# Changes to a minibinder against the RCK domain of K(+) efflux antiporter 2

The target was the RCK N-terminal domain of the chloroplastic K(+) efflux antiporter 2 from Arabidopsis thaliana. Its binding site was a largely hydrophobic surface where a helix lies beside several strands, with loops and positively charged side chains at the edges.

Target sequence: QGHIIICGFGRIGQIIAQLLSERLIPFVALDVSSDRVAIGRSLDLPVYFGDAGSREVLHKIGADRACAAAIALDTPGANYRCVWALSKYFPNVKTFVRAHDVDHGLNLEKAGATAVVP

Starting binder, 73 residues: MKKKQLPIGSPEAKKAMKDIWMIVVKKWKEVEKSGKDKEKAKLLKSTALLLNPLYYVLDEKDSKKIFKKEFEN

All structures were predicted, and every shift in binding was a model's assessment of them rather than a measurement.

At the start, the binder's N-terminal loop ran past target Leu24 and Pro26. Its helix 1 rested against target Leu19, Leu20, Arg23 and Ile25, while its helix 2 lay between Ile12, Ile15 and Ile16 of the target helix and Phe96, Arg98 and Val117 of the target strands. Each round altered the running best and was compared with it.

## Helix 2, between the target helix and strands

Round 1 made two changes in binder helix 2, Leu43 to Ile and Tyr56 to Ser, and the design was predicted to bind better. Leu43 had touched target Arg11, Ile12 and Ile15, whereas isoleucine, which branches closer to the backbone, touched only Arg11. Neither tyrosine nor serine at position 56 had a steady contact with the target. The contacts did not explain the gain, and neither change could be credited alone. Both entered the running best.

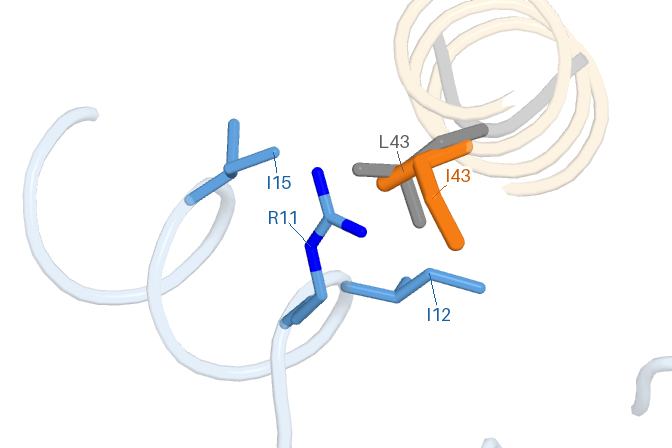
Binder Leu43 to Ile beside target Arg11, Ile12 and Ile15, with the old side chain gray, the new one orange and target residues blue. Throughout, dashed lines are the polar contacts of just the one model drawn; the text follows the consensus of the predictions, so the two can differ.

Round 2 changed binder Ser46 to Thr, and predicted affinity stayed about level. Serine had rested against target Arg98 and made a hydrogen bond to it. Threonine, with its extra methyl group, touched target Ile12 as well as Arg98 but lacked the hydrogen bond. The added packing may have offset the lost polar contact. Ser46 stayed.

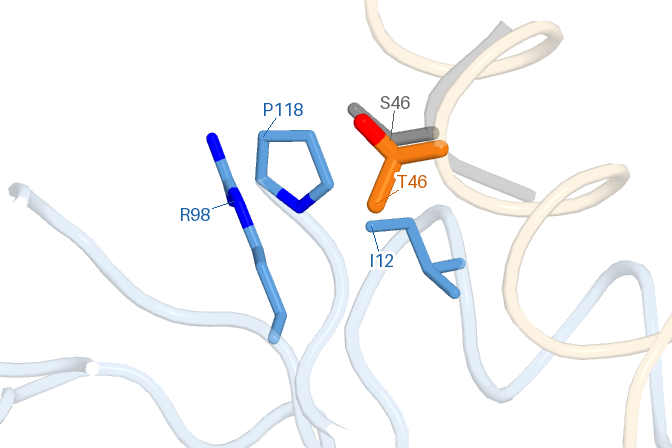
Binder Ser46 to Thr, with target Ile12, Arg98 and Pro118.

In round 3, binder Leu51 to Asp made the modelled interface deteriorate sharply. Leucine had lain against target Ile16, but the aspartate variant could not be placed on the target reliably, so it offered no contacts to read. A likely cause was the cost of taking a charged carboxylate out of water and setting it against a hydrocarbon side chain. The change was discarded.

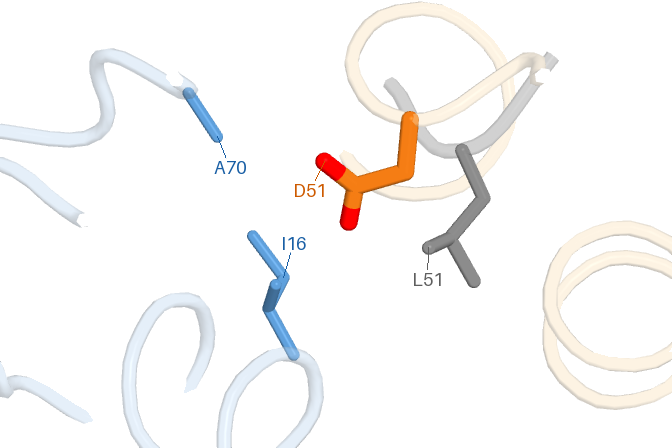
Binder Leu51 to Asp, with target Ile16 and Ala70.

## Packing along the loop and both helices

Round 4 combined Gln5 to Met in the binder loop with Ile20 to Val in helix 1, and the pair was predicted to bind about as well as the running best. Methionine kept glutamine's contact with target Pro26 and also reached Leu24. Valine, one carbon smaller than isoleucine, still met target Leu19, Leu20 and Arg23, and binder Ile23 now touched target Leu19. A smaller branched side chain thus seemed tolerable at position 20, at least alongside Met5. Neither change was kept.

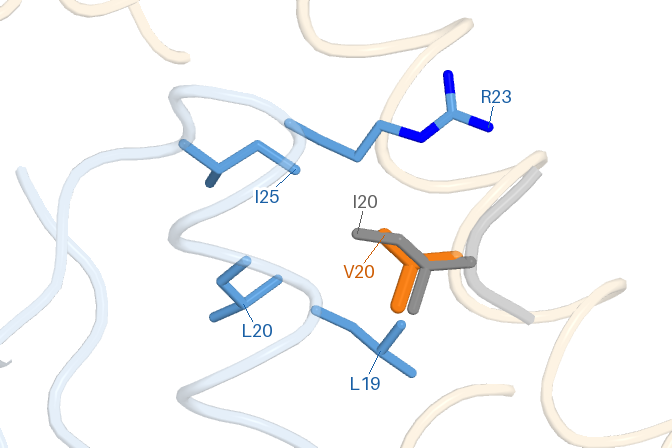
Binder Ile20 to Val, with target Leu19, Leu20, Arg23 and Ile25.

Round 5 changed Leu50 to Ile and Pro53 to Val in binder helix 2, with little effect on predicted affinity. Leu50 had touched target Ala70, Phe96, Val97 and Val117, of which isoleucine retained only Val117. Val53 kept proline's contact with target Phe96 and added Ala115, while binder Ser46 gained a hydrogen bond to the backbone of target Pro118. Losses and gains may have cancelled, although the paired changes could not be judged separately. The running best stood.

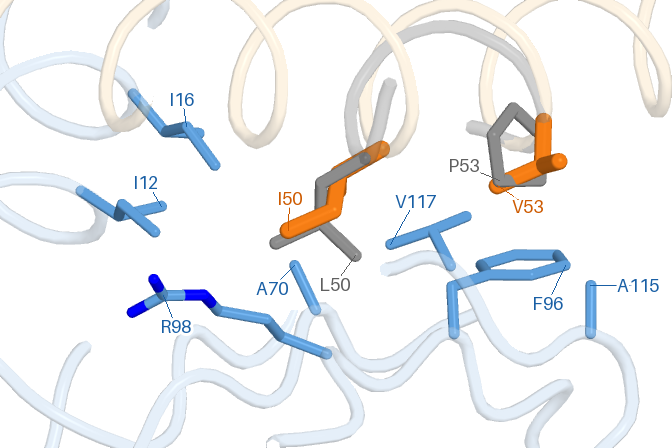
Binder Leu50 to Ile and Pro53 to Val, among target residues including Ala70, Phe96, Ala115 and Val117.

With binder Leu44 to Trp in round 6, the modelled interface neither improved nor deteriorated appreciably. This helix 2 leucine had only grazed target Ile15. The larger indole ring settled against it, and binder Leu50 picked up a contact with target Arg98. The extra contact brought no evident benefit, perhaps because position 44 lay at the margin of the interface. Leucine was retained.

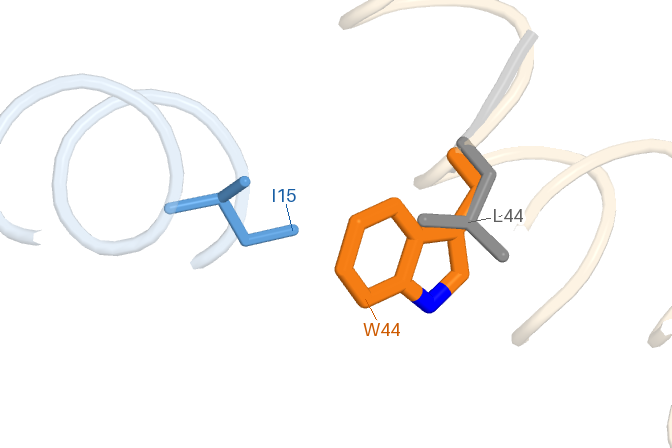
Binder Leu44 to Trp, next to target Ile15.

Round 7 changed Ile20 to Phe in binder helix 1, and predicted affinity fell steeply. Isoleucine had fitted against target Leu19, Leu20 and Arg23; with phenylalanine, no dependable bound arrangement emerged. Both side chains are hydrophobic, and valine had been tolerated, so the trouble was probably the size and rigid shape of the ring. The change was dropped.

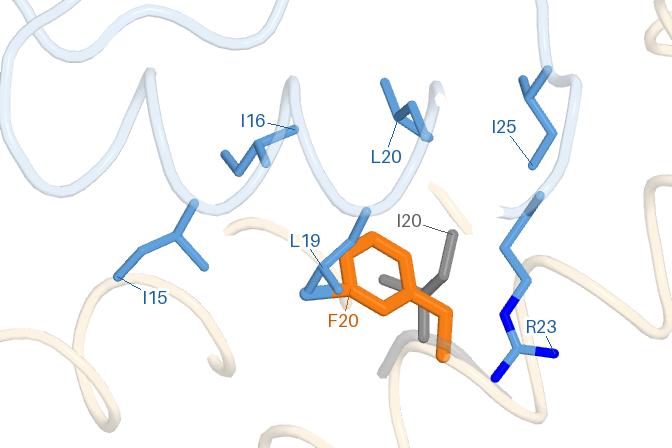
Binder Ile20 to Phe, among target residues including Leu19, Leu20, Arg23 and Ile25.

Round 8 paired Ile8 to Met in the binder loop with Ile20 to Phe, and the design was predicted to bind far worse. Ile8 had touched target Ile4, Pro26 and Cys67, and Ile20 the target helix, but the variant's placement was too uncertain to assign new contacts. Phe20 alone had already produced a large loss. Methionine did not rescue it, and its own effect remained unknown. Neither change went forward.

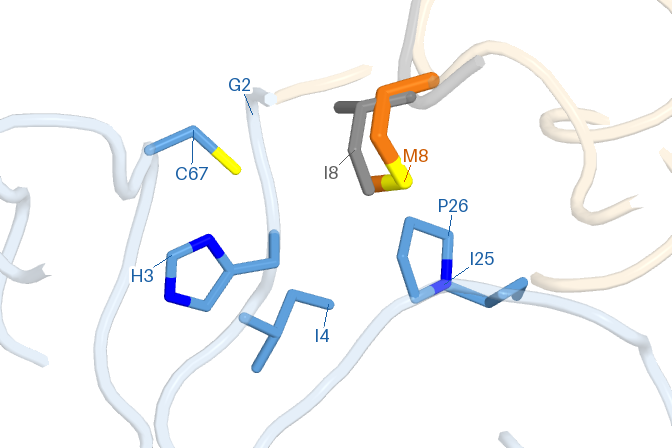
Binder Ile8 to Met, among target residues including Gly2, Ile4, Pro26 and Cys67.

In round 9, Leu6 to Glu in the binder loop and Ser46 to Gly in helix 2 left predicted affinity essentially unchanged. Glutamate lost leucine's packing against target Leu24 but preserved the hydrogen bond between their backbones, which needs no side-chain atoms. Glycine gave up serine's hydrogen bond to target Arg98 and only brushed Arg98 and Ile12.

Elsewhere, binder Glu39 formed a salt bridge with target Arg11, binder Met17 reached target Ile4, and binder Leu50 reached target Arg98. These additions may have compensated for the losses. The running best kept Leu6 and Ser46.

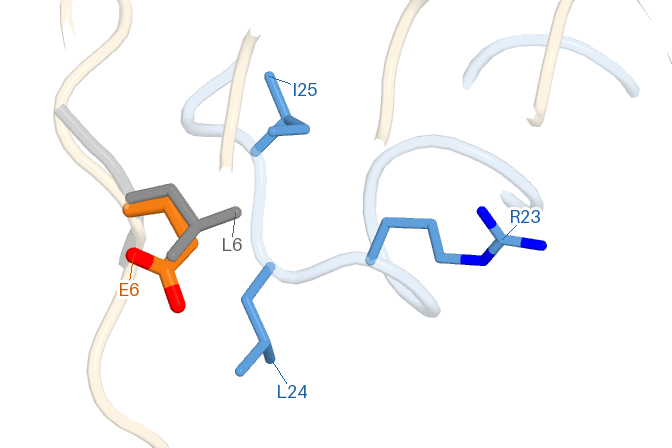
Binder Leu6 to Glu, with target Arg23, Leu24 and Ile25.

## Helix 1 and the surface around target Arg23

Round 10 changed binder Ile20 to Trp, and the modelled interface deteriorated severely. In place of isoleucine's fit against target Leu19, Leu20 and Arg23, there was no trustworthy docked structure. Together with the valine and phenylalanine results, this suggested a space that accepted a compact aliphatic side chain but had no room for an aromatic ring. Ile20 remained.

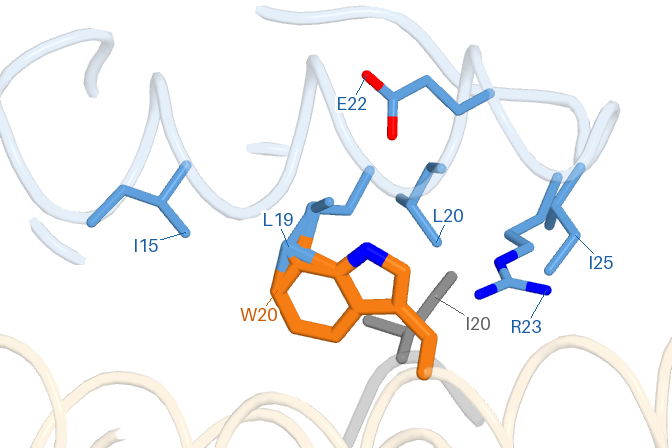
Binder Ile20 to Trp, among target residues including Leu19, Leu20, Glu22 and Arg23.

Round 11 changed binder Ala16 to Gly, and predicted affinity rose. Alanine had pressed against target Arg23 and Ile25, which glycine scarcely reached, and binder Ile8 lost its contact with target Cys67. Reduced contact did not account for a gain, and glycine usually makes a helix less stable. One possibility was that removing the methyl group let helix 1 settle more comfortably against the target. Gly16 joined the running best.

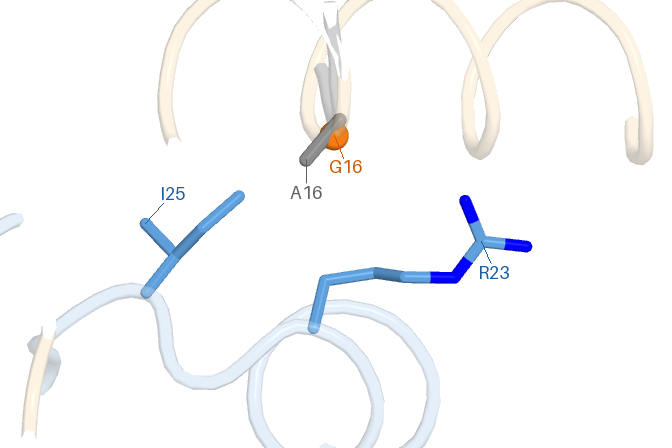
Binder Ala16 to Gly, with target Arg23 and Ile25.

## Helix 2 beside target Phe96, and the flank of helix 1

After Pro53 to Asn in binder helix 2, the round 12 design was predicted to bind better. Asparagine lay against target Phe96 as proline had, and the new contacts appeared elsewhere along the helix. Binder Ile43 reached target Ile12, binder Leu50 reached target Ile16, and binder Ser46 formed a hydrogen bond to the backbone of target Pro118.

Proline lacks the amide hydrogen used in helical hydrogen bonding, so replacing it may have helped the helix seat itself. However, valine here had brought no net gain when paired with Ile50. Either that partner masked a benefit or asparagine offered something of its own. Asn53 was carried forward.

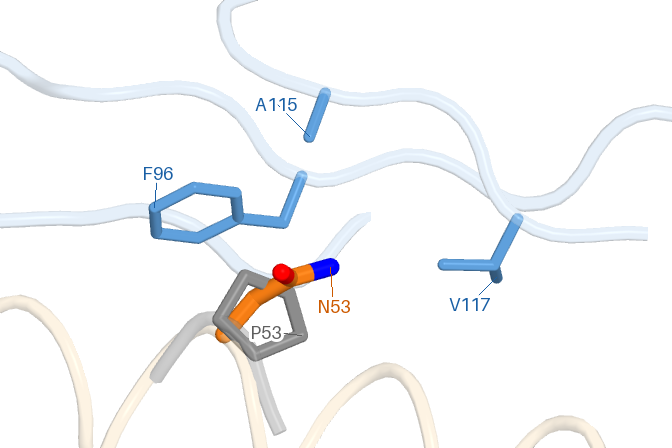
Binder Pro53 to Asn, with target Phe96, Ala115 and Val117.

Round 13 changed Trp21 to Ala in binder helix 1, and the modelled interface improved. Neither residue made a lasting contact with the target, but binder Leu54 in helix 2 gained one with target Ala70. The effect was presumably indirect: replacing a bulky ring with a small, helix-favoring residue may have adjusted how the binder's helices sat together. Ala21 became part of the running best.

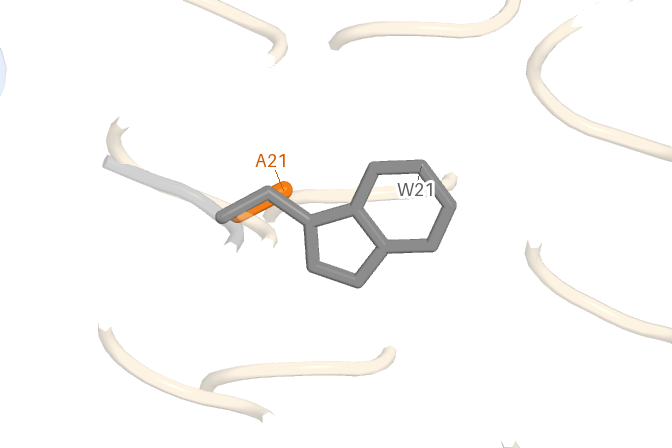
Binder Trp21 to Ala, with no target residue near enough to be drawn.

## The edges near target Arg11, Leu24 and Arg98

Round 14 changed binder Ile43 to Leu, restoring the starting residue, and predicted affinity held about steady. Both side chains touched target Arg11 and Ile12, so the position seemed indifferent to where the chain branched. This raised the possibility that Tyr56 to Ser had mattered in round 1, though the intervening changes prevented a firm conclusion. Ile43 stayed.

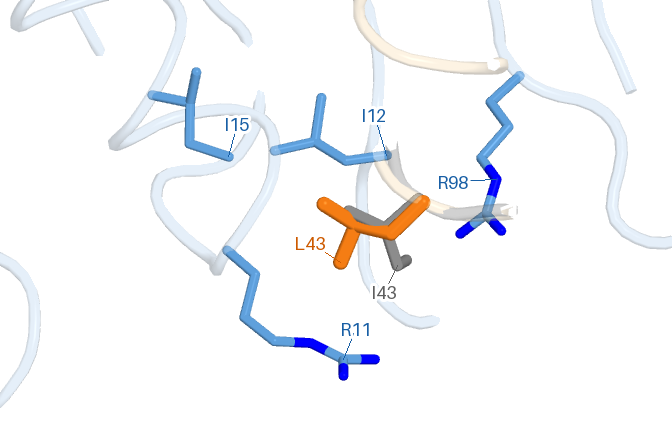
Binder Ile43 to Leu, with target Arg11, Ile12, Ile15 and Arg98.

In round 15, Leu6 to Met in the binder loop gave a design predicted to bind much as before. Methionine preserved both the backbone hydrogen bond and the packing with target Leu24, while binder Ile8 lost touch with target Pro26. Leucine, glutamate and methionine had all supported that hydrogen bond, suggesting that the backbone mattered more here than the side chain. The change was not adopted.

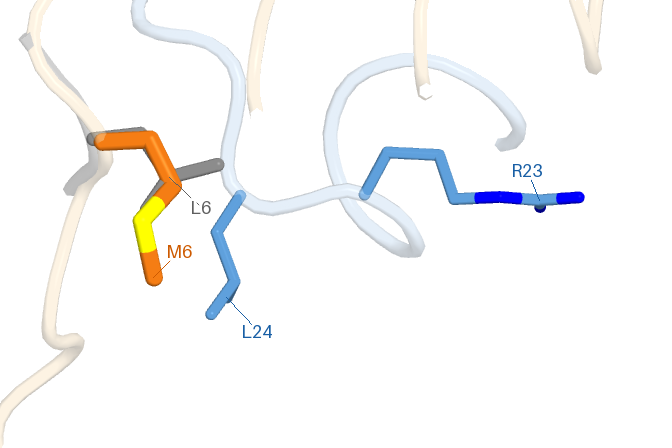
Binder Leu6 to Met, with target Arg23 and Leu24.

Round 16 changed Ser46 to Asp in binder helix 2, and the modelled interface was about as good as before. Aspartate formed a salt bridge with target Arg98 and lay against Arg98 and Val117. Serine's hydrogen bonds to Arg98 and the backbone of target Pro118 were gone, as was the contact between binder Leu49 and Pro118. A carboxylate complements arginine but cannot donate a hydrogen bond as a hydroxyl can, so the exchange may have been roughly even. Ser46 was retained.

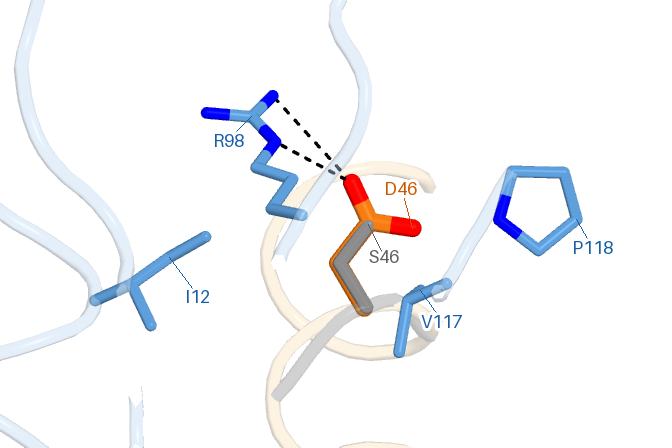
Binder Ser46 to Asp, with target Ile12, Arg98, Val117 and Pro118.

## The whole interface

The overall best was the design from round 13, which was predicted to bind far better than the start. It carried Ala16 to Gly, Trp21 to Ala, Leu43 to Ile, Pro53 to Asn and Tyr56 to Ser.

Final sequence: MKKKQLPIGSPEAKKGMKDIAMIVVKKWKEVEKSGKDKEKAKILKSTALLLNNLYSVLDEKDSKKIFKKEFEN

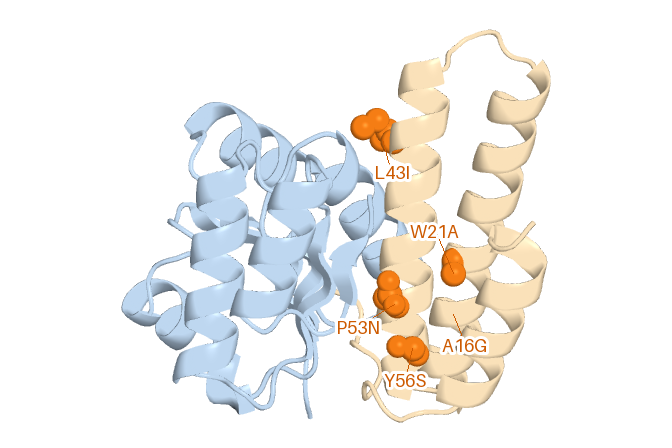
The final complex, with the target pale blue, the binder pale orange and the side chains that differ from the start as orange spheres.

The predictions favored a binder that laid a mostly aliphatic helix face between the target's helix and strands. Binder Thr47, Leu50 and Leu51 covered target Ile16; binder Leu50, Leu54 and Val57 gathered around target Phe96; and binder Leu49 met target Val117 and Pro118. From helix 1, Met17 and Ile20 covered the area around target Leu20, with position 20 appearing to need a compact branched side chain. In the loop, Ile8 supplied hydrophobic contact with target Ile4 and Pro26.

Polar contacts bordered this core. The backbone of binder Leu6 paired with that of target Leu24, binder Asp19 formed a salt bridge with target Arg23, and binder Ser46 made hydrogen bonds to target Arg98 and the Pro118 backbone. Binder positions 6, 43, 44 and 46 accepted alternatives without a clear gain attributable to any of them.

The predicted improvements that could be traced to single changes came from glycine at binder position 16, alanine at 21 and asparagine in place of proline at 53, possibly by helping the existing hydrophobic face settle. The predictions favored preserving that face, and avoiding aromatic bulk at position 20 or a negative charge at position 51.